Client: The target is a PaaI family thioesterase from Eggerthellaceae: MALTDLLGIEVVSEGAERAEAAMPVTPDLHQPFGFLHGGATIALLETVASVGAGCRADFDRERPFGVDVHVRHRKSAQEGTLHAVAELDREEPSRAGGRKQFWNVVATDDAGDVVSEGVVVTKIVSLERLAEKERERAAARSEPA

The starting antibody Fv is: VH: EVKLVESEGGLVQPGSSMKFSCTASGFTFSDYGMAWVRQVPGKGLEWVANIRRSGDLTDYLDSLKSRFIISRDNAKNILYLQMSSLKSEDTATYYCARSTIIRGFDYWGQGTTLTVSS VL: DIVMTQSQKFMSTSVGDRVSVTCKASQNIYNRLAWYQQKPGQSPKALIYSASRRQSGVPDRFTGSGSGTDFTLTINNVQSEDLAYFCQQYYSSLVTFGGGTKLEIK

The two are predicted to dock like this:
């Protein structure tokens, strides 16, 4: 069972420059004092950015990955639904190969108040490059001390 | 205080080019997307273009994308609209607006008028 | 191509009245709808975002409602002056506005 299923995350819309998702705030997602765990909100925001990154990747040749998450929590939540948006700000070549996407992300509650916001960075890497990295790691593991 | 101030408008002939600027103050300019919206006198609002925080991504009204270029200089806090091959139907008041992901266009400039007339 | 329709171009009303301005989207836009007020000779002013949330400094006599395709701006205690109200979707990056509704105060 995927993490998104365990959290109840539902994709609302997909796009290469904008994606939206929702997550019900259930008791299973609460921290011990009855408020939504901030980690669940971060997972929602990374998920919505990853949906957008997936729309930019040709899965026959490449794969998207999360790289960085920088999120500020603005408001607590106890119930209802969180609504998340990722909007692409830019895409840049990566120094290590591939390309990075910088997603502005926002989660709001049913009242429209910002619960959390920030930036998620994703990276799209070719299958060829991933295979090269695996060979490098295997070589490093077998080198004598 | 958030302020958006458009450059002076003008009267130009069809086929001419013109560039508007919008100077922003009272907020961190590079934290916000920006937009241009225009209005023919006595008529409704028409969105022209959007630009992301970095300036790398833009969206245009489809009929304008071949003639209009939105850009920004985050070091100077200035938004631009370069307009070329101007037509009489481009006659309008042009507004600079601050764009947000969830709050729409929350602040607007006072507007600047372009008149395209032979 | 999300079309926003404000079916009433003009609405007659009186100072102190309660009036409702409607806006219809050609497809589901969830709550990604904003309302703007424009006074004669002035730039638009943001009133409502996310269909029902008031912008900072907007009085509570302005109330937004609706979701999906049907949206309403309710104005209590209408004040004297010719005013225009525009809806706007921002569900798509290709932003569109309604044609506007002008209040004519008797």
């Amino acid at each position: 069972m995927a993490l998104t299923d365990l959290l109840g995350i539902e994709v609302v819309s997909e796009g290469a420059e904008r994606a939206e998702a929702a997550m019900p705030v259930t008791p299973d997602l609460h921290q011990p004092f009855g408020f939504l765990h901030g980690g669940a909100t971060i997972a929602l925001l990374e998920t919505v950015a990853s949906v957008g990154a997936g729309c930019r990747a040709d899965f026959d040749r490449e794969r998207p990955f999360g790289v960085d998450v920088h999120v500020r929590h603005r408001k607590s939540a106890q119930e209802g639904t969180l609504h998340a948006v990722a909007e692409l700000d830019r895409e840049e070549p990566s120094r290590a190969g591939g390309r990075k996407q910088f997603w502005n992300v926002v989660a709001t509650d049913d009242a429209g108040d910002v619960v959390s916001e920030g930036v998620v960075v994703t990276k799209i890497v070719s299958l060829e490059r991933l295979a090269e990295k695996e060979r490098e790691r295997a070589a490093a593991r077998s080198e004598p001390a | 205080e958030v302020k958006l101030v458009e450059s002076e408008g003008g009267l130009v002939q069809p086929g001419s080019s013109m560039k508007f600027s919008c100077t922003a103050s009272g907020f961190t300019f590079s934290d916000y997307g920006m937009a241009w919206v225009r209005q023919v006198p006595g008529k409704g609002l028409e969105w022209v273009a959007n630009i992301r925080r970095s300036g790398d991504l833009t969206d245009y009204l489809d009929s304008l994308k071949s003639r209009f270029i939105i850009s920004r200089d985050n070091a100077k806090n200035i938004l631009y609209l370069q307009m070329s091959s101007l037509k009489s139907e481009d006659t309008a008041t042009y507004y600079c607006a601050r764009s947000t992901i969830i709050r729409g266009f929350d602040y607007w400039g006072q507007g600047t008028t372009l008149t395209v007339s032979s | 191509d999300i079309v926003m329709t404000q079916s009433q171009k003009f609405m007659s009303t009186s100072v102190g009245d309660r009036v409702s301005v409607t806006c219809k989207a050609s497809q589901n836009i969830y709550n990604r709808l904003a309302w703007y007020q424009q006074k004669p000779g002035q730039s638009p002013k943001a009133l409502i975002y996310s269909a029902s949330r008031r912008q900072s400094g907007v009085p509570d006599r302005f109330t937004g409602s609706g979701s999906g395709t049907d949206f309403t701006l309710t104005i209590n205690n209408v004040q004297s002056e010719d005013l225009a109200y525009f809806c706007q979707q921002y569900y798509s990056s290709l932003v569109t506005f309604g044609g506007g509704t002008k209040l004519e105060i008797k």

Consultant: Every structure and binding outcome here is computed rather than measured.

Client: Numbering each chain sequentially, what is the verdict on the first trial, heavy-chain D56E + T100N?

Consultant: Beneficial, by prediction, so this becomes the current lead. Glu56, like the shorter aspartate, rests against target Arg90 near the like-charged Glu92. Position 100 has no steady contact either way, while light-chain Ser93 gains a hydrogen bond to target Glu17. Neither swap can be credited alone.

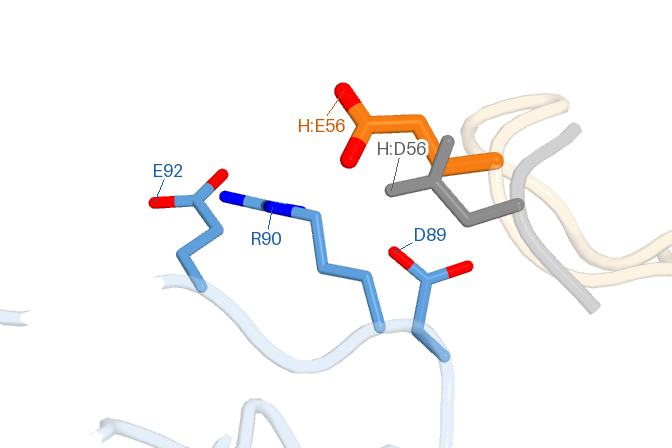
Heavy-chain D56E beside target Asp89, Arg90 and Glu92, with the old side chain gray, the new one orange and target residues blue. The close-ups each come from a single predicted structure, whose polar contacts are dashed; the discussion ignores those that don't recur across predictions.

Client: Could heavy-chain R52G + light-chain Y30Q weaken the interaction?

Consultant: Yes, it is predicted to weaken it greatly. Heavy-chain Arg52 forms a salt bridge with target Glu17 and a hydrogen bond to the Leu88 backbone, while light-chain Tyr30 lies against target Val12 and Ser13. The variant has no reliable pose. Losing the arginine is a plausible cause, but the swaps come together.

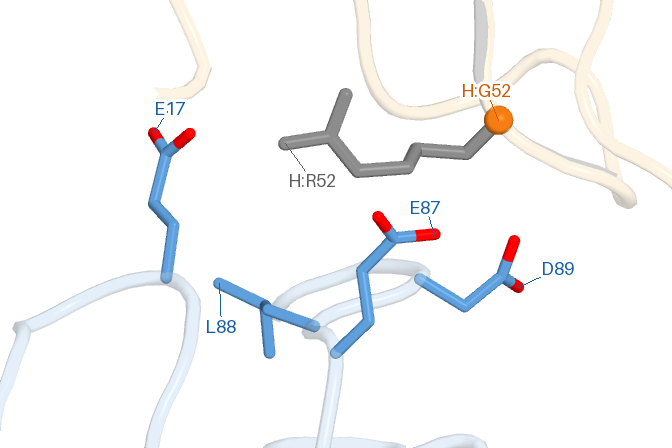
Heavy-chain R52G, overlaid on the earlier pose, with target Glu17, Glu87, Leu88 and Asp89.

Client: Does light-chain Y30N lose or gain affinity relative to the current lead?

Consultant: It gains predicted affinity and is carried forward. Tyrosine hydrogen-bonds to the target's Val12 backbone and presses against Val12 and Ser13, whereas asparagine only grazes them. These diminished contacts don't explain the gain.

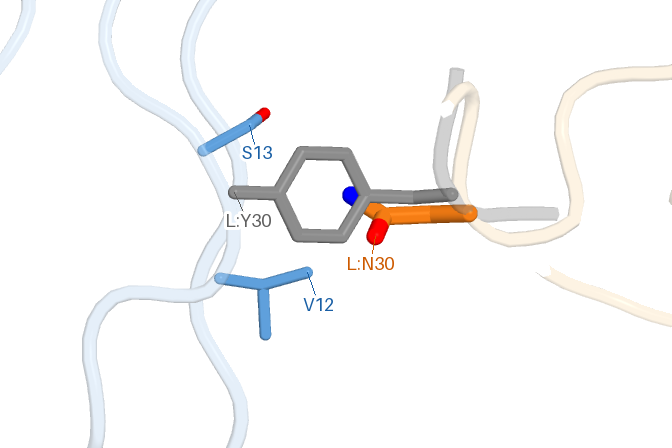
Light-chain Y30N beside target Val12 and Ser13.

Client: Is the heavy-chain R52L variant a stronger binder?

Consultant: No, it is modelled as far weaker, with no dependable placement. Arg52 sits among the target's acidic Glu17, Glu87 and Asp89. Leucine offers bulk without a positive charge or side-chain hydrogen bonding, which probably suits this patch poorly.

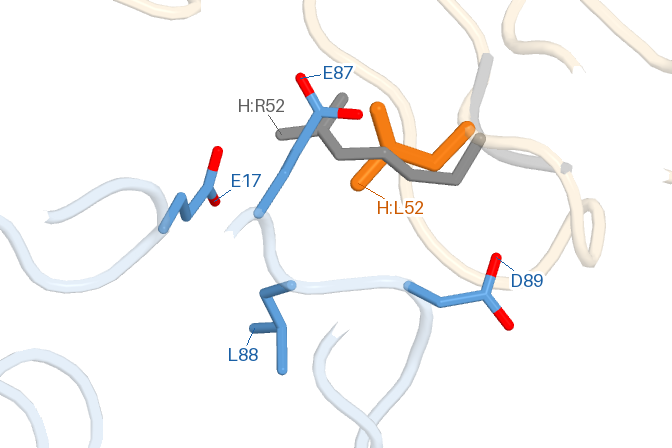
Heavy-chain R52L, overlaid on the earlier pose, with target Glu17, Glu87, Leu88 and Asp89.

Client: Does heavy-chain R53H + light-chain R32G reduce binding?

Consultant: Yes, predicted binding falls sharply. Heavy-chain Arg53 leans on target Asn104 and bonds through its backbone to Asp89; light-chain Arg32 forms a salt bridge with target Glu20. Histidine is shorter and glycine cannot pair charges, so either could matter, but the new contacts are uncertain.

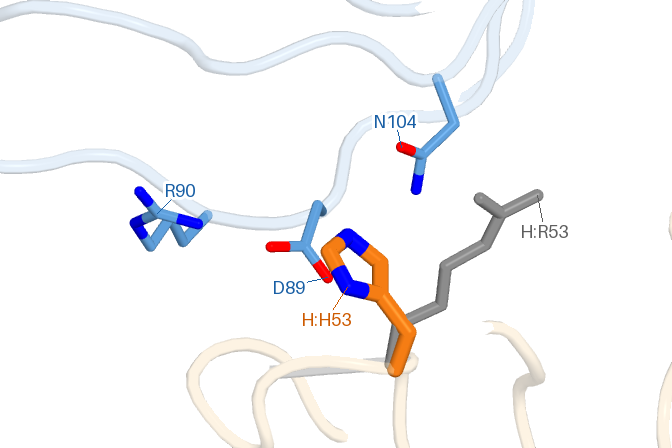
Heavy-chain R53H, overlaid on the earlier pose, with target Asp89, Arg90 and Asn104.

Client: Verdict on heavy-chain I101Q?

Consultant: Strongly detrimental in the prediction, which settles on no clear pose. Ile101, in CDR-H3, covers Val85 and Glu87 on a target strand. Polar glutamine is probably a poor substitute against the valine.

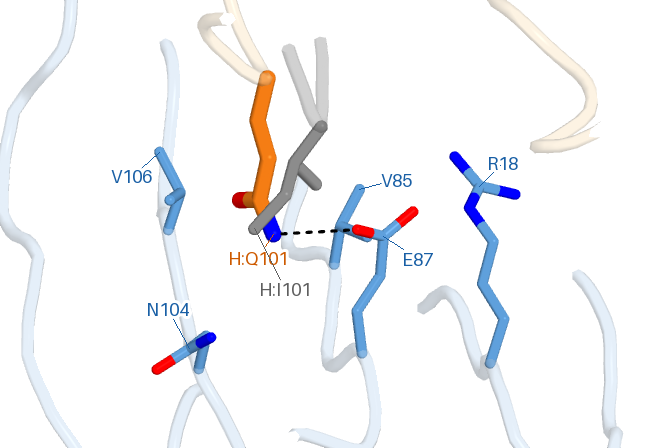
Heavy-chain I101Q beside target Arg18, Val85 and Glu87.

Client: Could heavy-chain L57R + light-chain R32Q weaken the interaction?

Consultant: Yes, a large loss is expected, and the pose is unresolved. Heavy-chain position 57 puts a charge where leucine meets target Leu88, while light-chain position 32 gives up the charge that pairs with target Glu20. Either could be responsible.

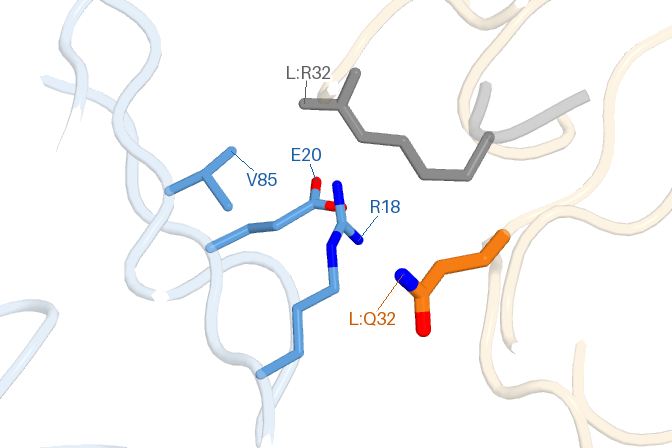
Light-chain R32Q beside target Arg18, Glu20 and Val85.

Client: Does heavy-chain E56A lose or gain affinity?

Consultant: It loses a great deal of predicted affinity and cannot be placed reliably. Glutamate, like the original aspartate, lies against target Arg90. Alanine presumably lacks the reach or negative charge to complement that arginine.

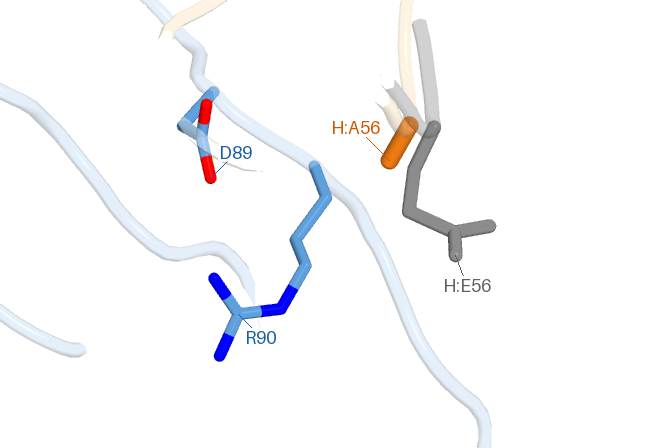
Heavy-chain E56A beside target Asp89 and Arg90.

Client: Is the heavy-chain R52Y variant a stronger binder?

Consultant: No, it is computed to be much weaker, without a trustworthy pose. Tyrosine can donate a hydrogen bond but cannot replace the salt bridge to target Glu17. Together with the leucine trial, this suggests that arginine's charge and shape matter.

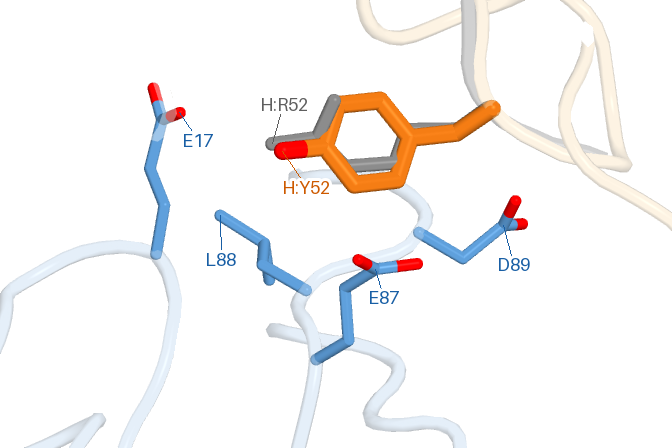
Heavy-chain R52Y, overlaid on the earlier pose, with target Glu17, Glu87, Leu88 and Asp89.

Client: Does heavy-chain L57I + light-chain R53G reduce binding?

Consultant: Yes, it reduces predicted binding. Heavy-chain Ile57 still meets target Leu88 and adds Asp89, which heavy-chain Arg52 stops touching. Light-chain Gly53 loses arginine's hydrogen bond to the target's Asp110 backbone and its contact with Ala111. That may be the cost, although heavy-chain Glu56 also approaches the like-charged target Glu92.

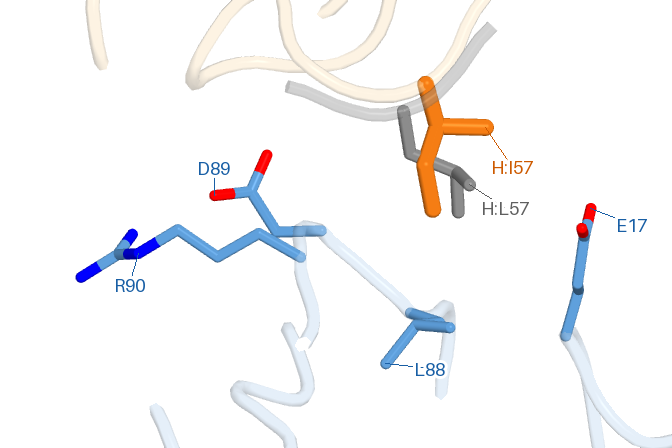
Heavy-chain L57I beside target Leu88 and Asp89.

Client: Verdict on heavy-chain I102F?

Consultant: Highly detrimental, as modelled. Ile102 fits against the target's strand residues Val85, Val106 and Thr108. Phenylalanine is also hydrophobic, so its larger, flat ring may be the problem, though there is no credible pose to confirm crowding.

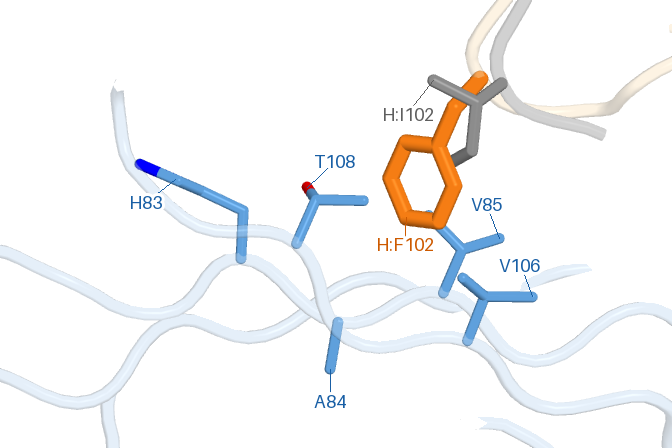
Heavy-chain I102F beside target Val85, Val106 and Thr108.

Client: Could heavy-chain R52Y + L57M weaken the interaction?

Consultant: Yes, severely, according to the prediction, and the binding geometry is unclear. R52Y removes the charge facing target Glu17 and already fares badly alone. Methionine, replacing the leucine against target Leu88, brings no rescue, and its own effect is unknown.

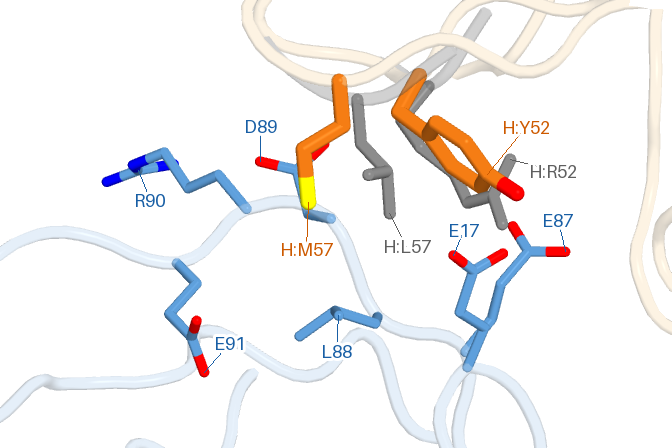
Heavy-chain R52Y + L57M, overlaid on the earlier pose, with target Glu17, Glu87, Leu88 and Asp89.

Client: Does light-chain N30D lose or gain affinity?

Consultant: It loses predicted affinity heavily, leaving no convincing pose. Asn30 merely brushes target Val12 and Ser13, so its contacts explain little. Aspartate is similar in size but negative, and repulsion from target Glu20 is one possibility.

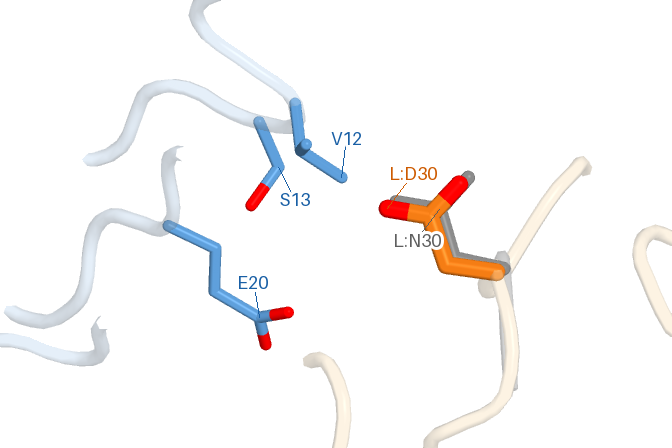
Light-chain N30D, overlaid on the earlier pose, with target Val12, Ser13 and Glu20.

Client: Is heavy-chain L57V + light-chain S93L a stronger binder?

Consultant: No, it is predicted to be weaker. Heavy-chain Val57 keeps contact with target Leu88. Light-chain Leu93 trades serine's hydrogen bond to target Glu17 for packing against Glu17 and Arg18. Elsewhere, heavy-chain Ile102 leaves target Val85, and light-chain Arg53 exchanges its bond to target Asp110 for a salt bridge with Asp113. These mixed changes single out neither swap.

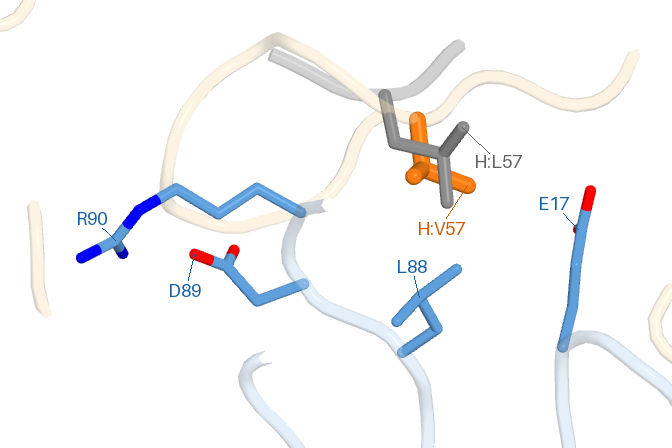
Heavy-chain L57V beside target Leu88 and Asp89.

Client: Does heavy-chain S54F + L57F reduce binding?

Consultant: Yes, computed binding drops steeply, and no firm pose emerges. Ser54 hydrogen-bonds to target Asp89 through both backbone and hydroxyl, while Leu57 touches target Leu88. Losing the hydroxyl or crowding CDR-H2 with rings could account for it.

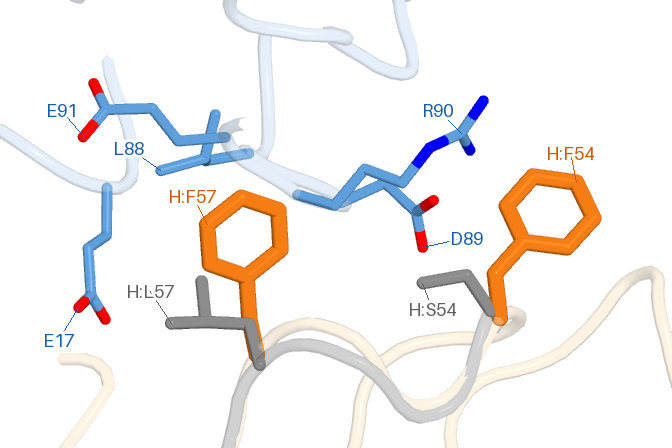
Heavy-chain S54F + L57F, overlaid on the earlier pose, with target Leu88, Asp89 and Arg90.

Client: Verdict on heavy-chain N100T + light-chain S93F?

Consultant: Beneficial in the prediction, making this the current lead. Heavy-chain position 100 returns to threonine, still without steady contact. Light-chain Phe93 gives up serine's hydrogen bond but spreads across target Glu17, Arg18 and Glu87. Among other shifts, heavy-chain Arg52 leaves target Glu87, heavy-chain Ile101 reaches target Asn104, and light-chain Tyr91 replaces Ile101 in bonding to target Arg18. The ring may cover this patch better than leucine does, but neither is tested alone.

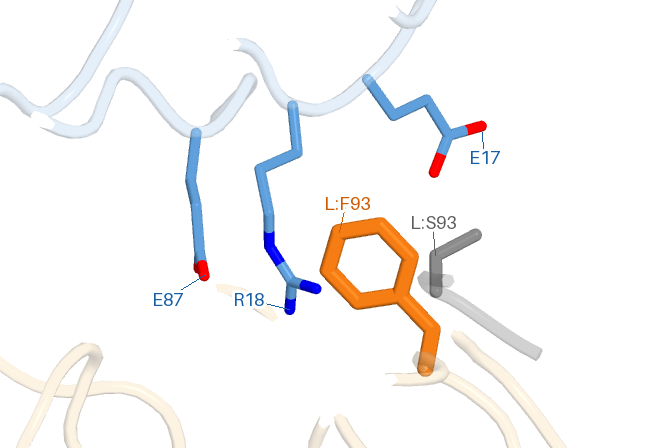
Light-chain S93F beside target Glu17, Arg18 and Glu87.

Client: Could heavy-chain L57E + I101H weaken the interaction?

Consultant: Yes, it is expected to be far weaker, with its placement in doubt. Leu57 contacts target Leu88 and Asp89, where glutamate could be repelled. Ile101 contacts target Val85, Glu87 and Asn104, where a polar ring may fit poorly. The trial cannot separate these effects.

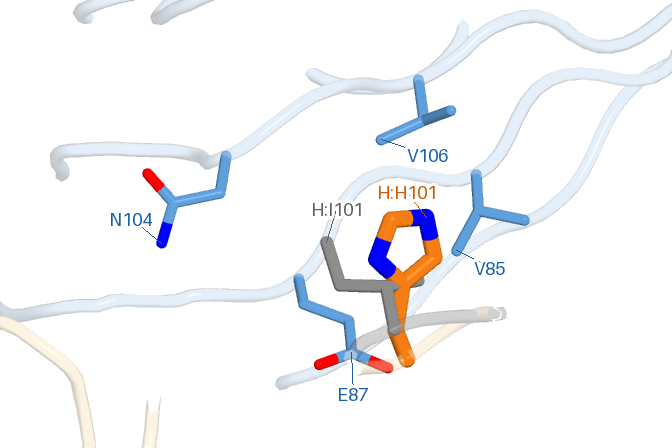
Heavy-chain I101H, overlaid on the earlier pose, with target Val85, Glu87, Asn104 and Val106.

Client: Which design is best overall?

Consultant: The one carrying heavy-chain D56E and light-chain Y30N + S93F. It is predicted to bind far better than the start, with a confidently modelled interface: VH: EVKLVESEGGLVQPGSSMKFSCTASGFTFSDYGMAWVRQVPGKGLEWVANIRRSGELTDYLDSLKSRFIISRDNAKNILYLQMSSLKSEDTATYYCARSTIIRGFDYWGQGTTLTVSS VL: DIVMTQSQKFMSTSVGDRVSVTCKASQNINNRLAWYQQKPGQSPKALIYSASRRQSGVPDRFTGSGSGTDFTLTINNVQSEDLAYFCQQYYSFLVTFGGGTKLEIK

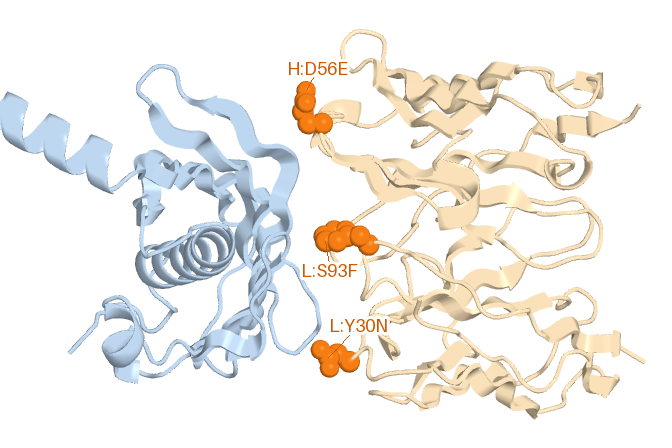
The final complex, with the target pale blue, the binder pale orange and side chains that differ from the start as orange spheres.

Client: What does this target want from a binder?

Consultant: The predictions favor complementary charges around an aliphatic core. Single swaps support heavy-chain Arg52 facing target Glu17, an acidic heavy-chain residue 56 beside target Arg90, and heavy-chain Ile101 and Ile102 on the target's strands. At light-chain position 30, neutral asparagine is preferred to tyrosine or aspartate.

Paired swaps give more tentative support to heavy-chain Arg53, Ser54 and Leu57 around target Leu88, Asp89 and Asn104. The same goes for light-chain Arg32 opposite target Glu20, light-chain Arg53 at the target's Asp110 loop, and an aromatic light-chain residue 93. The predictions argue against removing the paired charges, making heavy-chain position 101 polar, putting a bulky ring at heavy-chain position 102, or adding a negative charge at light-chain position 30.